Side-chain variants of a minibinder against holo-[acyl-carrier-protein] synthase

The target was bacterial holo-[acyl-carrier-protein] synthase.

Target sequence: MIFGIGVDLVEVSRIRESLEKFPERFARKVFTKVEQEYCTRMPEPAMHYAARFAAKESFLKALGTGKARGIAWTEVGVANLDSGQPTLELSGRAAEVMAERGAAVAHVSLSHSKGHALAAVVLEKLGE

Starting binder sequence: GRPFTDDDREDIKLLLDLFMMQQGGAKPNPELEEQFVESVAEDMGAEFTRENEAVVRAIFQALQ

Predicted complex (target, then binder):
């Protein structure tokens, strides 16, 4: 059963501006090491960072808490399977809040174009 | 709570940039200032002092 759904659309240019304004600090504070390693290998890192930011926002919307309750941006991360399929990795406070609210499994899908990145997150209910 | 360092101030500026990005291009205003201060207070918990609040407000007000 579905616990919640979140969708978010992010302007790539806004992410690019933040990466330039706060060299290294923006990436380190918002993105996991896995995300940083993935994005920096891409020809246009900003669009991949934007998709991952959209995934974090989509997760928070699906969870229904927004940014509240001490969840850090790095506790919600995108990783890729060998197939290239994105997955969400939850840790720390994000994982705790998810469990406390009765959500068990997160699904993510990403998309991007020249100007925008989009993510959708679906959270499943804990059993029963 | 301790006084903010220069690194803490840079972190607050970064958080403000993220906060404003989520506002869809809205201009800084007193209602957004209160929302931003509240979000920082939530993140810091007991370490959010009157002195740290004043620094956060000063950083927000510098946008105007």
């Amino acid at each position: 059963m579905i616990f919640g759904i979140g969708v978010d659309l992010v302007e790539v240019s806004r992410i690019r501006e933040s990466l330039e304004k706060f060299p290294e600090r923006f990436a380190r504070k918002v993105f996991t090491k896995v995300e940083q390693e993935y994005c920096t290998r891409m020809p246009e890192p900003a669009m991949h960072y934007a998709a991952r930011f959209a995934a974090k926002e989509s997760f928070l919307k699906a969870l229904g808490t927004g940014k509240a309750r001490g969840i850090a941006w790095t506790e919600v991360g995108v990783a890729n399977l060998d197939s290239g399929q994105p997955t969400l990795e939850l840790s720390g406070r994000a994982a705790e809040v998810m469990a406390e609210r009765g959500a068990a499994v997160a699904h993510v899908s990403l998309s991007h174009s020249k100007g925008h990145a989009l993510a959708a997150v679906v959270l499943e209910k804990l059993g029963e | 709570g301790r006084p903010f360092t220069d690194d803490d101030r840079e972190d607050i500026k970064l958080l403000l940039d993220l906060f404003m990005m989520q506002q869809g291009g809205a201009k800084p205003n007193p209602e957004l200032e209160e929302q931003f201060v509240e979000s920082v207070a939530e993140d810091m918990g007991a370490e959010f002092t009157r002195e740290n609040e004043a620094v956060v407000r000063a950083i927000f007000q510098a946008l105007q």

All structures and changes in binding were predicted computationally, not measured at the bench.

The first mutant combined the binder edits D17M, L18I and D43E, and was predicted to improve binding. In the binder's first helix, M17 gave up a hydrogen bond to target S18 and a salt bridge to target K21, instead packing against both and against F22. I18 kept leucine's contacts with target F26, F53 and W73, but not V30. In the second helix, the longer E43 reached a salt bridge with target K29. No single edit could be credited, and all three were carried forward.

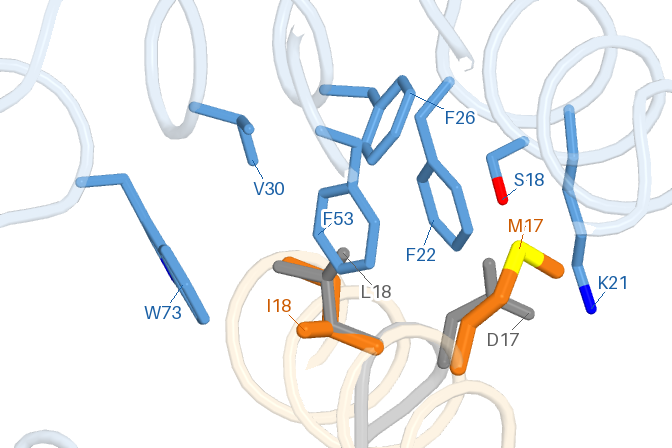
L18I and D17M near target S18, K21, F22, F26, F53 and W73, with old side chains in gray, new ones in orange and target residues in blue. Dashes in these pictures mark polar contacts in a single prediction; the text goes by what most predictions agree on, which may be fewer bonds.

L14F was computed to be unfavorable relative to the best design so far. Binder L14, in the first helix, had nestled among target F22, F26, R25 and K29. With phenylalanine the binder could not be placed reliably, perhaps because the rigid ring did not fit where leucine had.

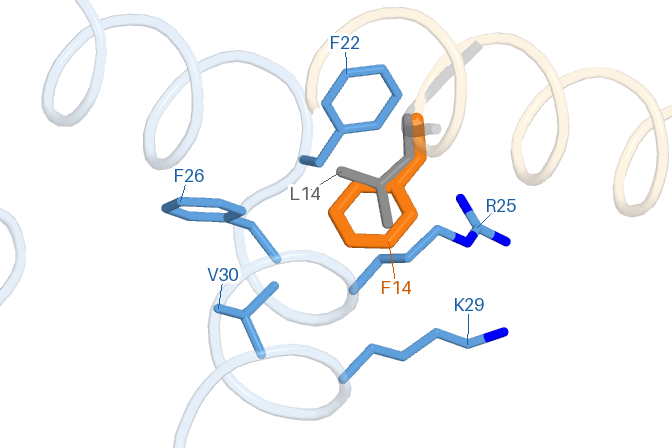
L14F with target F22, R25, F26, K29 and V30.

E42K, a charge reversal in the binder's second helix, was predicted to be harmless but brought no gain and was not kept. The glutamate had only grazed target A68, and the lysine found no lasting partner.

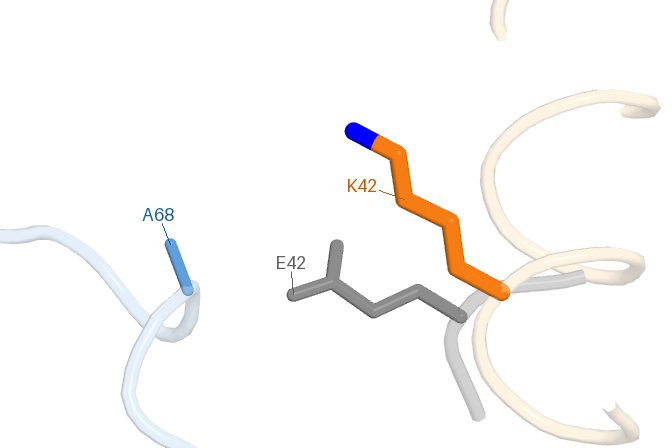
E42K beside target A68.

The calculation strongly disfavored L14D, for which no dependable bound structure emerged. Aspartate probably both removed the leucine's hydrophobic packing and placed a charge against target F22 and F26, a cost that the nearby basic R25 and K29 apparently could not offset.

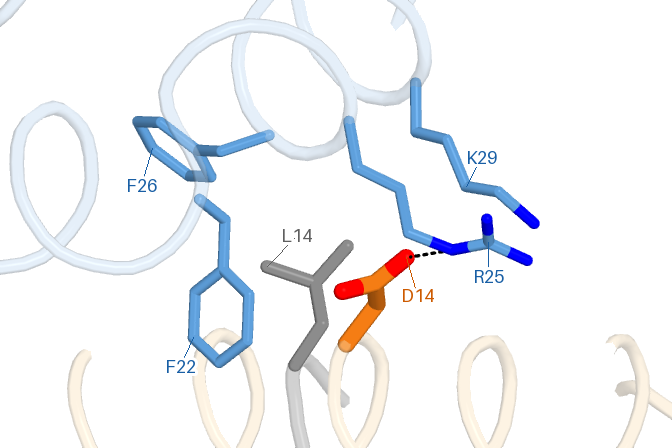
L14D among target F22, R25, F26 and K29.

L14Y with M20Y was predicted to be very harmful, and the binder's placement was again uncertain. Binder M20, also in the first helix, had merely brushed target R14, whereas L14 was closely surrounded. The earlier edits at position 14 made that tyrosine the likelier cause, although M20Y was not tested alone.

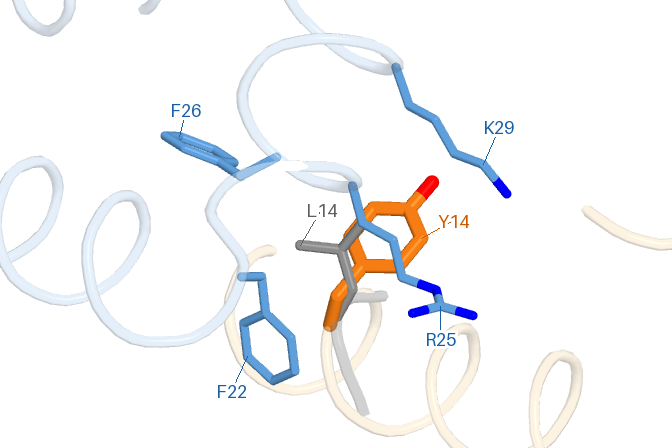
L14Y with target F22, R25, F26 and K29.

E42I was computed to be neutral and was set aside. Like lysine before it, isoleucine made no consistent contact with the target, suggesting that this position lay too far out for its chemistry to matter much.

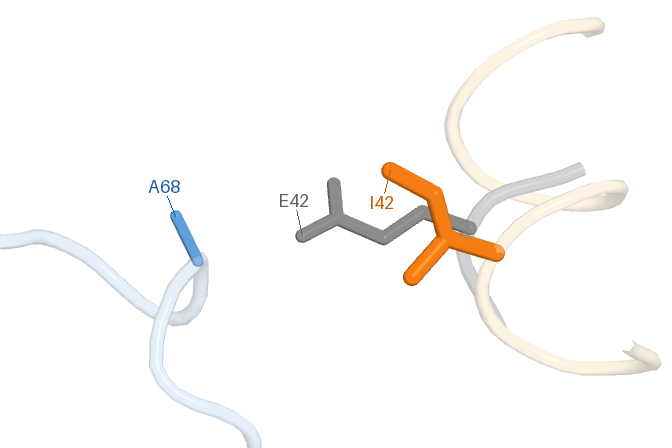
E42I near target A68.

The pairing of E10L and I18Y was predicted to impair binding. The binder adopted a different pose: L10, whose predecessor had rested on target R25, now met the F22, R25, F26 and K29 patch previously occupied by binder L14. Y18 kept target W73 but left F26 and F53 for L60, G66 and K67. The bulky ring, the new hydrophobic side chain or both may have driven the shift.

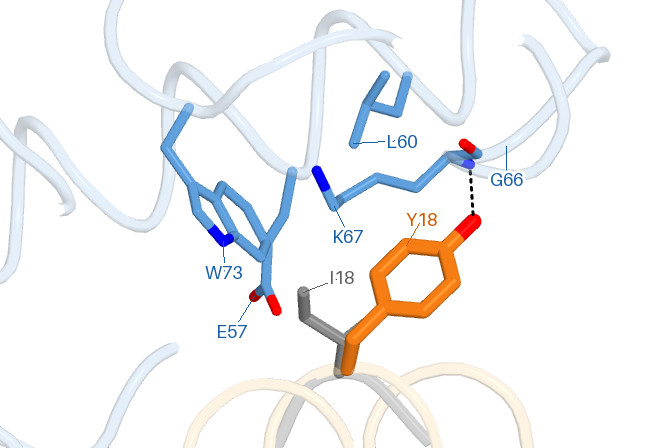
I18Y with target E57, L60, G66, K67 and W73, the old binder superimposed on the new pose.

I18M with Q22R left predicted binding about the same, and neither edit was retained. M18 exchanged target F53 for V30. Further along the first helix, R22 replaced glutamine's hydrogen bond to target E57 with a salt bridge and also leaned on W73. Meanwhile, target K29 switched its salt bridge from binder E43 to D11. The gains and losses may have canceled.

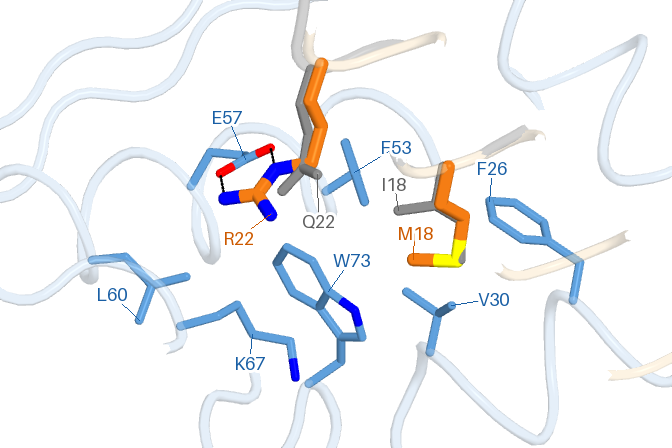
I18M and Q22R with target F26, V30, F53, E57 and W73.

I18V was disfavored by the calculation. Valine touched the same target residues, F26, F53 and W73, so no lost partner explained the result. Being one carbon smaller, it may have filled this aromatic pocket less completely.

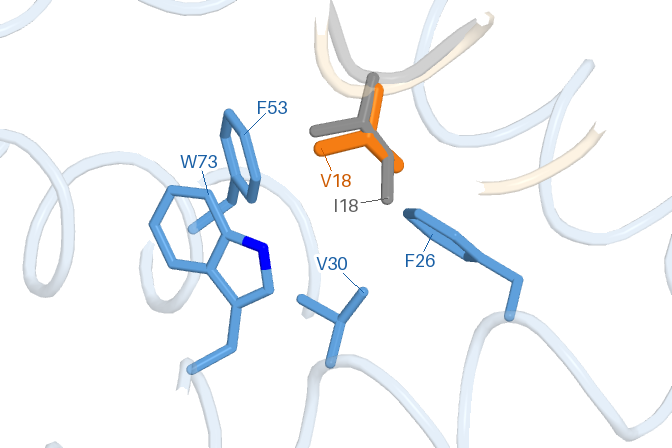
I18V among target F26, V30, F53 and W73.

M21I, in the binder's first helix, was predicted to be helpful and became part of the best design so far. Methionine had lain against target R14 and I15, whereas isoleucine contacted I15, F26 and F53. Nearby, binder I18 gained target V30 and binder Q22 shifted its packing from target E57 to F53. The compact, branched side chain seemingly seated this stretch of helix better on the hydrophobic cluster.

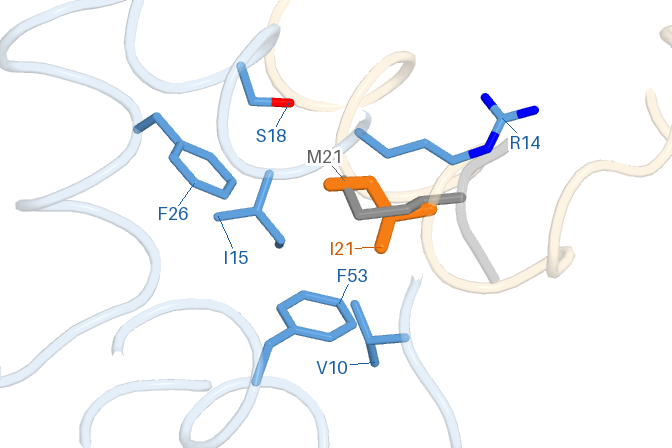
M21I with target V10, R14, I15, S18, F26 and F53.

E10A was predicted to be harmless, without a benefit, and was not carried forward. By now binder E10 only skimmed target F22 and R25, and alanine could still rest against R25. The carboxylate therefore appeared dispensable.

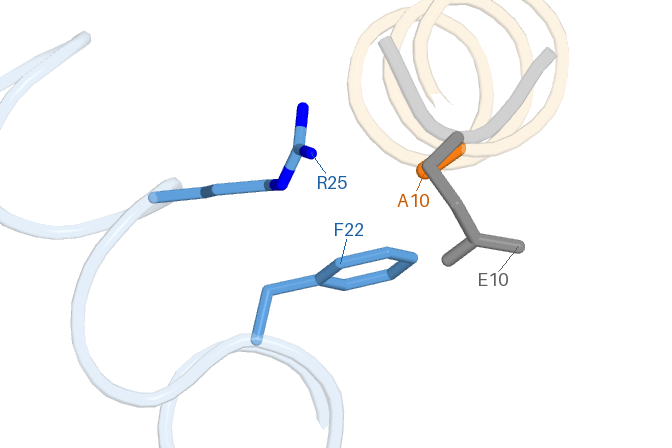
E10A beside target F22 and R25.

Q22H was computed to be unfavorable. Histidine preserved the hydrogen bond to target E57 and the contact with W73, but both it and binder I18 lost target F53. The ring may have satisfied the polar partner at the expense of the surrounding packing.

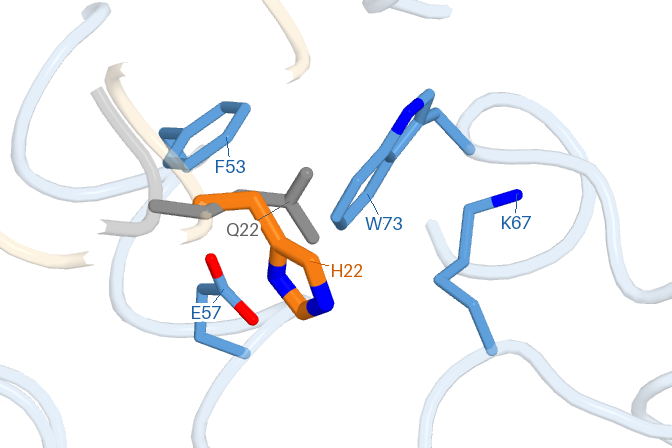
Q22H with target F53, E57, K67 and W73.

The calculation favored D11N, and the edit was kept. This first-helix aspartate had formed a salt bridge with target R25, which the neutral asparagine scarcely reached. Elsewhere, binder E43 gained a salt bridge with target K67. That gain may have contributed, but the local contacts did not explain the improvement.

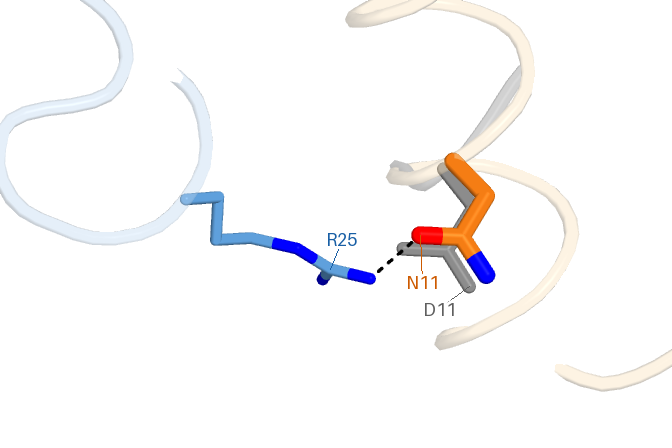
D11N next to target R25.

D7E made no appreciable difference to predicted binding, so aspartate stayed. Near the start of the binder's first helix, either acid formed a salt bridge with target R25, whose flexible side chain could presumably accommodate both lengths.

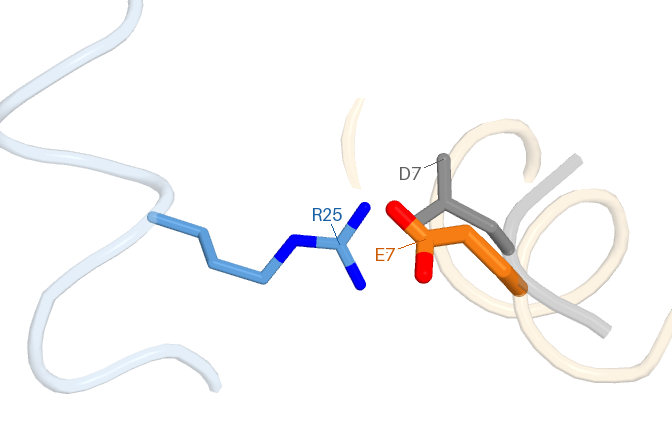
D7E next to target R25.

I18L, which restored the starting residue, was predicted to impair binding. Leucine held on to target F26, V30 and F53 but lost W73, and binder Q22 no longer packed against F53. Because leucine and isoleucine are isomers, the result suggested that the pocket was sensitive to shape as well as size.

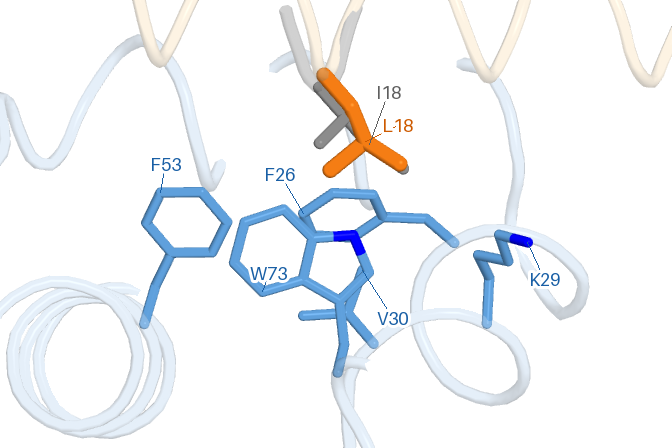
I18L with target F26, K29, V30, F53 and W73.

K13Q together with I18L was computed to be highly unfavorable. L18 again lacked target W73, while Q13, in the first helix, lay against target F22 as lysine had. The penalty exceeded that of I18L alone, implying that lysine was preferable at least in this combination, though the contacts offered no clear reason.

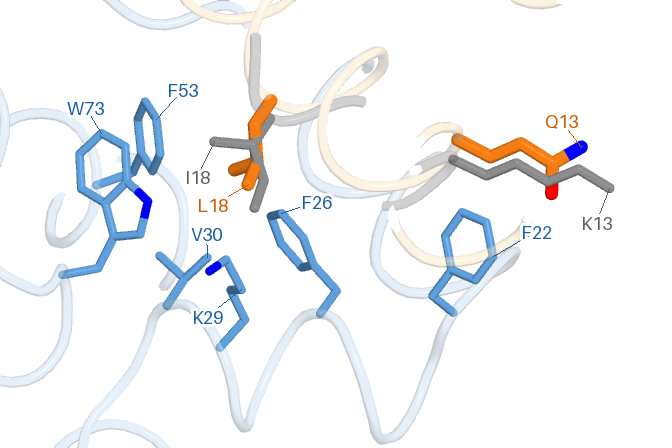
I18L and K13Q with target F22, F26, K29, V30, F53 and W73.

A mutant carrying I21Y, Q22I and G25W was predicted to impair binding severely, and gave no trustworthy pose. Tyrosine may have crowded the site of binder I21 among target R14, I15, F26 and F53. Isoleucine at 22 could not supply the side-chain hydrogen bond to target E57, and tryptophan replaced a flexible loop glycine near target R14. These possible costs could not be separated.

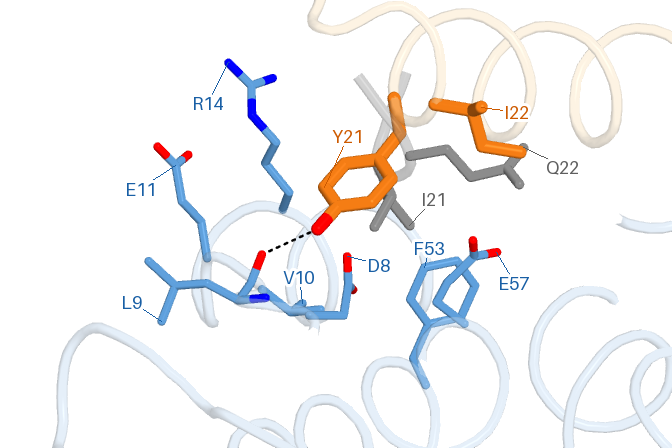
I21Y and Q22I near target V10, R14, F53 and E57.

M17D with K27E was predicted to be helpful, and both edits were adopted. Methionine had packed against target E17, S18 and F22. The restored aspartate kept F22 and recovered the hydrogen bond to S18 and the salt bridge to target K21. Binder position 27, in a loop, had no persistent target contact with either residue. The polar bonds offered a plausible explanation, but a longer-range effect of the charge reversal could not be excluded.

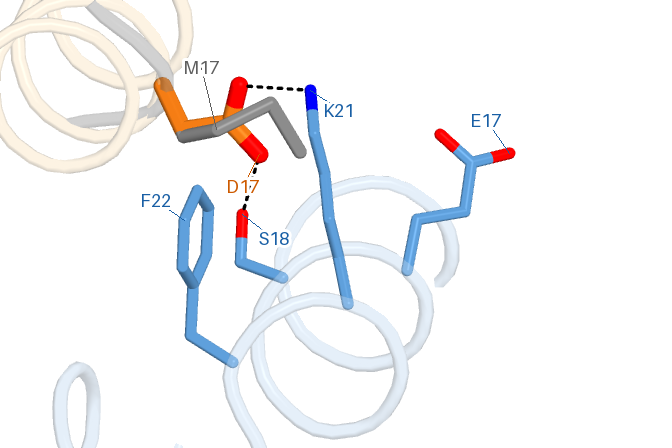
M17D with target E17, S18, K21 and F22.

The combination of I18M, Q22K and E43Q was disfavored by the calculation. M18 lost target F53 while picking up K29, and K22 stayed against target E57 without glutamine's hydrogen bond. Q43 made only a hydrogen bond to target K29, where glutamate had formed salt bridges with K29 and K67. Any of these losses could have been responsible.

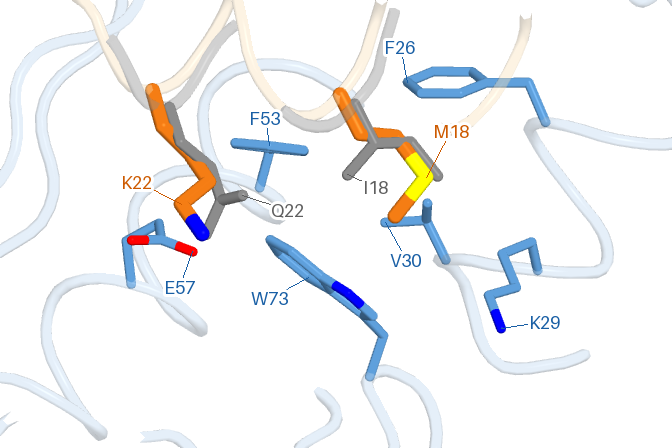
I18M and Q22K with target F26, K29, V30, F53, E57 and W73.

The best design overall was the mutant produced by M17D and K27E. It differed from the start by D11N, L18I, M21I, K27E and D43E, was predicted to bind far better, and had a confidently modelled interface.

Final binder sequence: GRPFTDDDRENIKLLLDIFMIQQGGAEPNPELEEQFVESVAEEMGAEFTRENEAVVRAIFQALQ

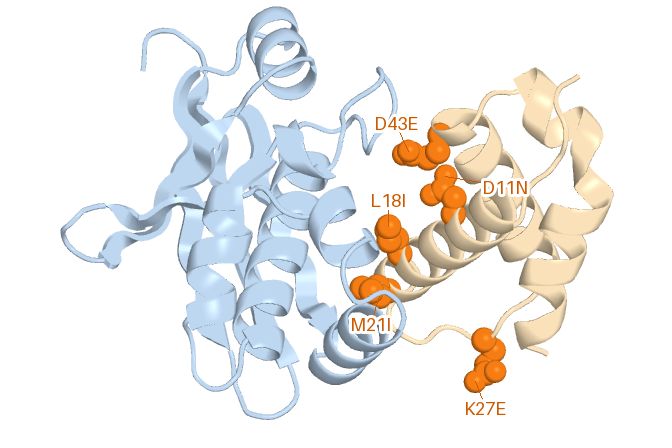
The final complex, with the target in pale blue, the binder in pale orange and side chains that differ from the start as orange spheres.

Taken together, the predictions favored a binder whose first helix laid branched aliphatic side chains on the target's aromatic surface. Binder L14 covered target F22 and F26, I18 fitted among target F26, V30, F53 and W73, and I21 joined target I15 to the same cluster. Fit appeared to matter more than hydrophobicity alone, since isoleucine outperformed leucine and valine at 18 and methionine at 21.

Around this core, the favored design placed binder Q22 against target E57, D17 against target S18 and K21, and K13 on target F22. Acidic residues met the target's basic ones, with binder position 7 pairing with R25 and E43 with K29 and K67, although positions 17 and 43 were never edited alone. Not every salt bridge was an asset, as neutral asparagine was preferred at binder position 11, while position 42 tolerated change and position 10 accepted alanine. The predictions argued against aspartate at 14 and against rings at 14, 18, 21 or 22: every mutant with an aromatic side chain at one of these binder positions was disfavored, though only L14F and Q22H were tested in isolation.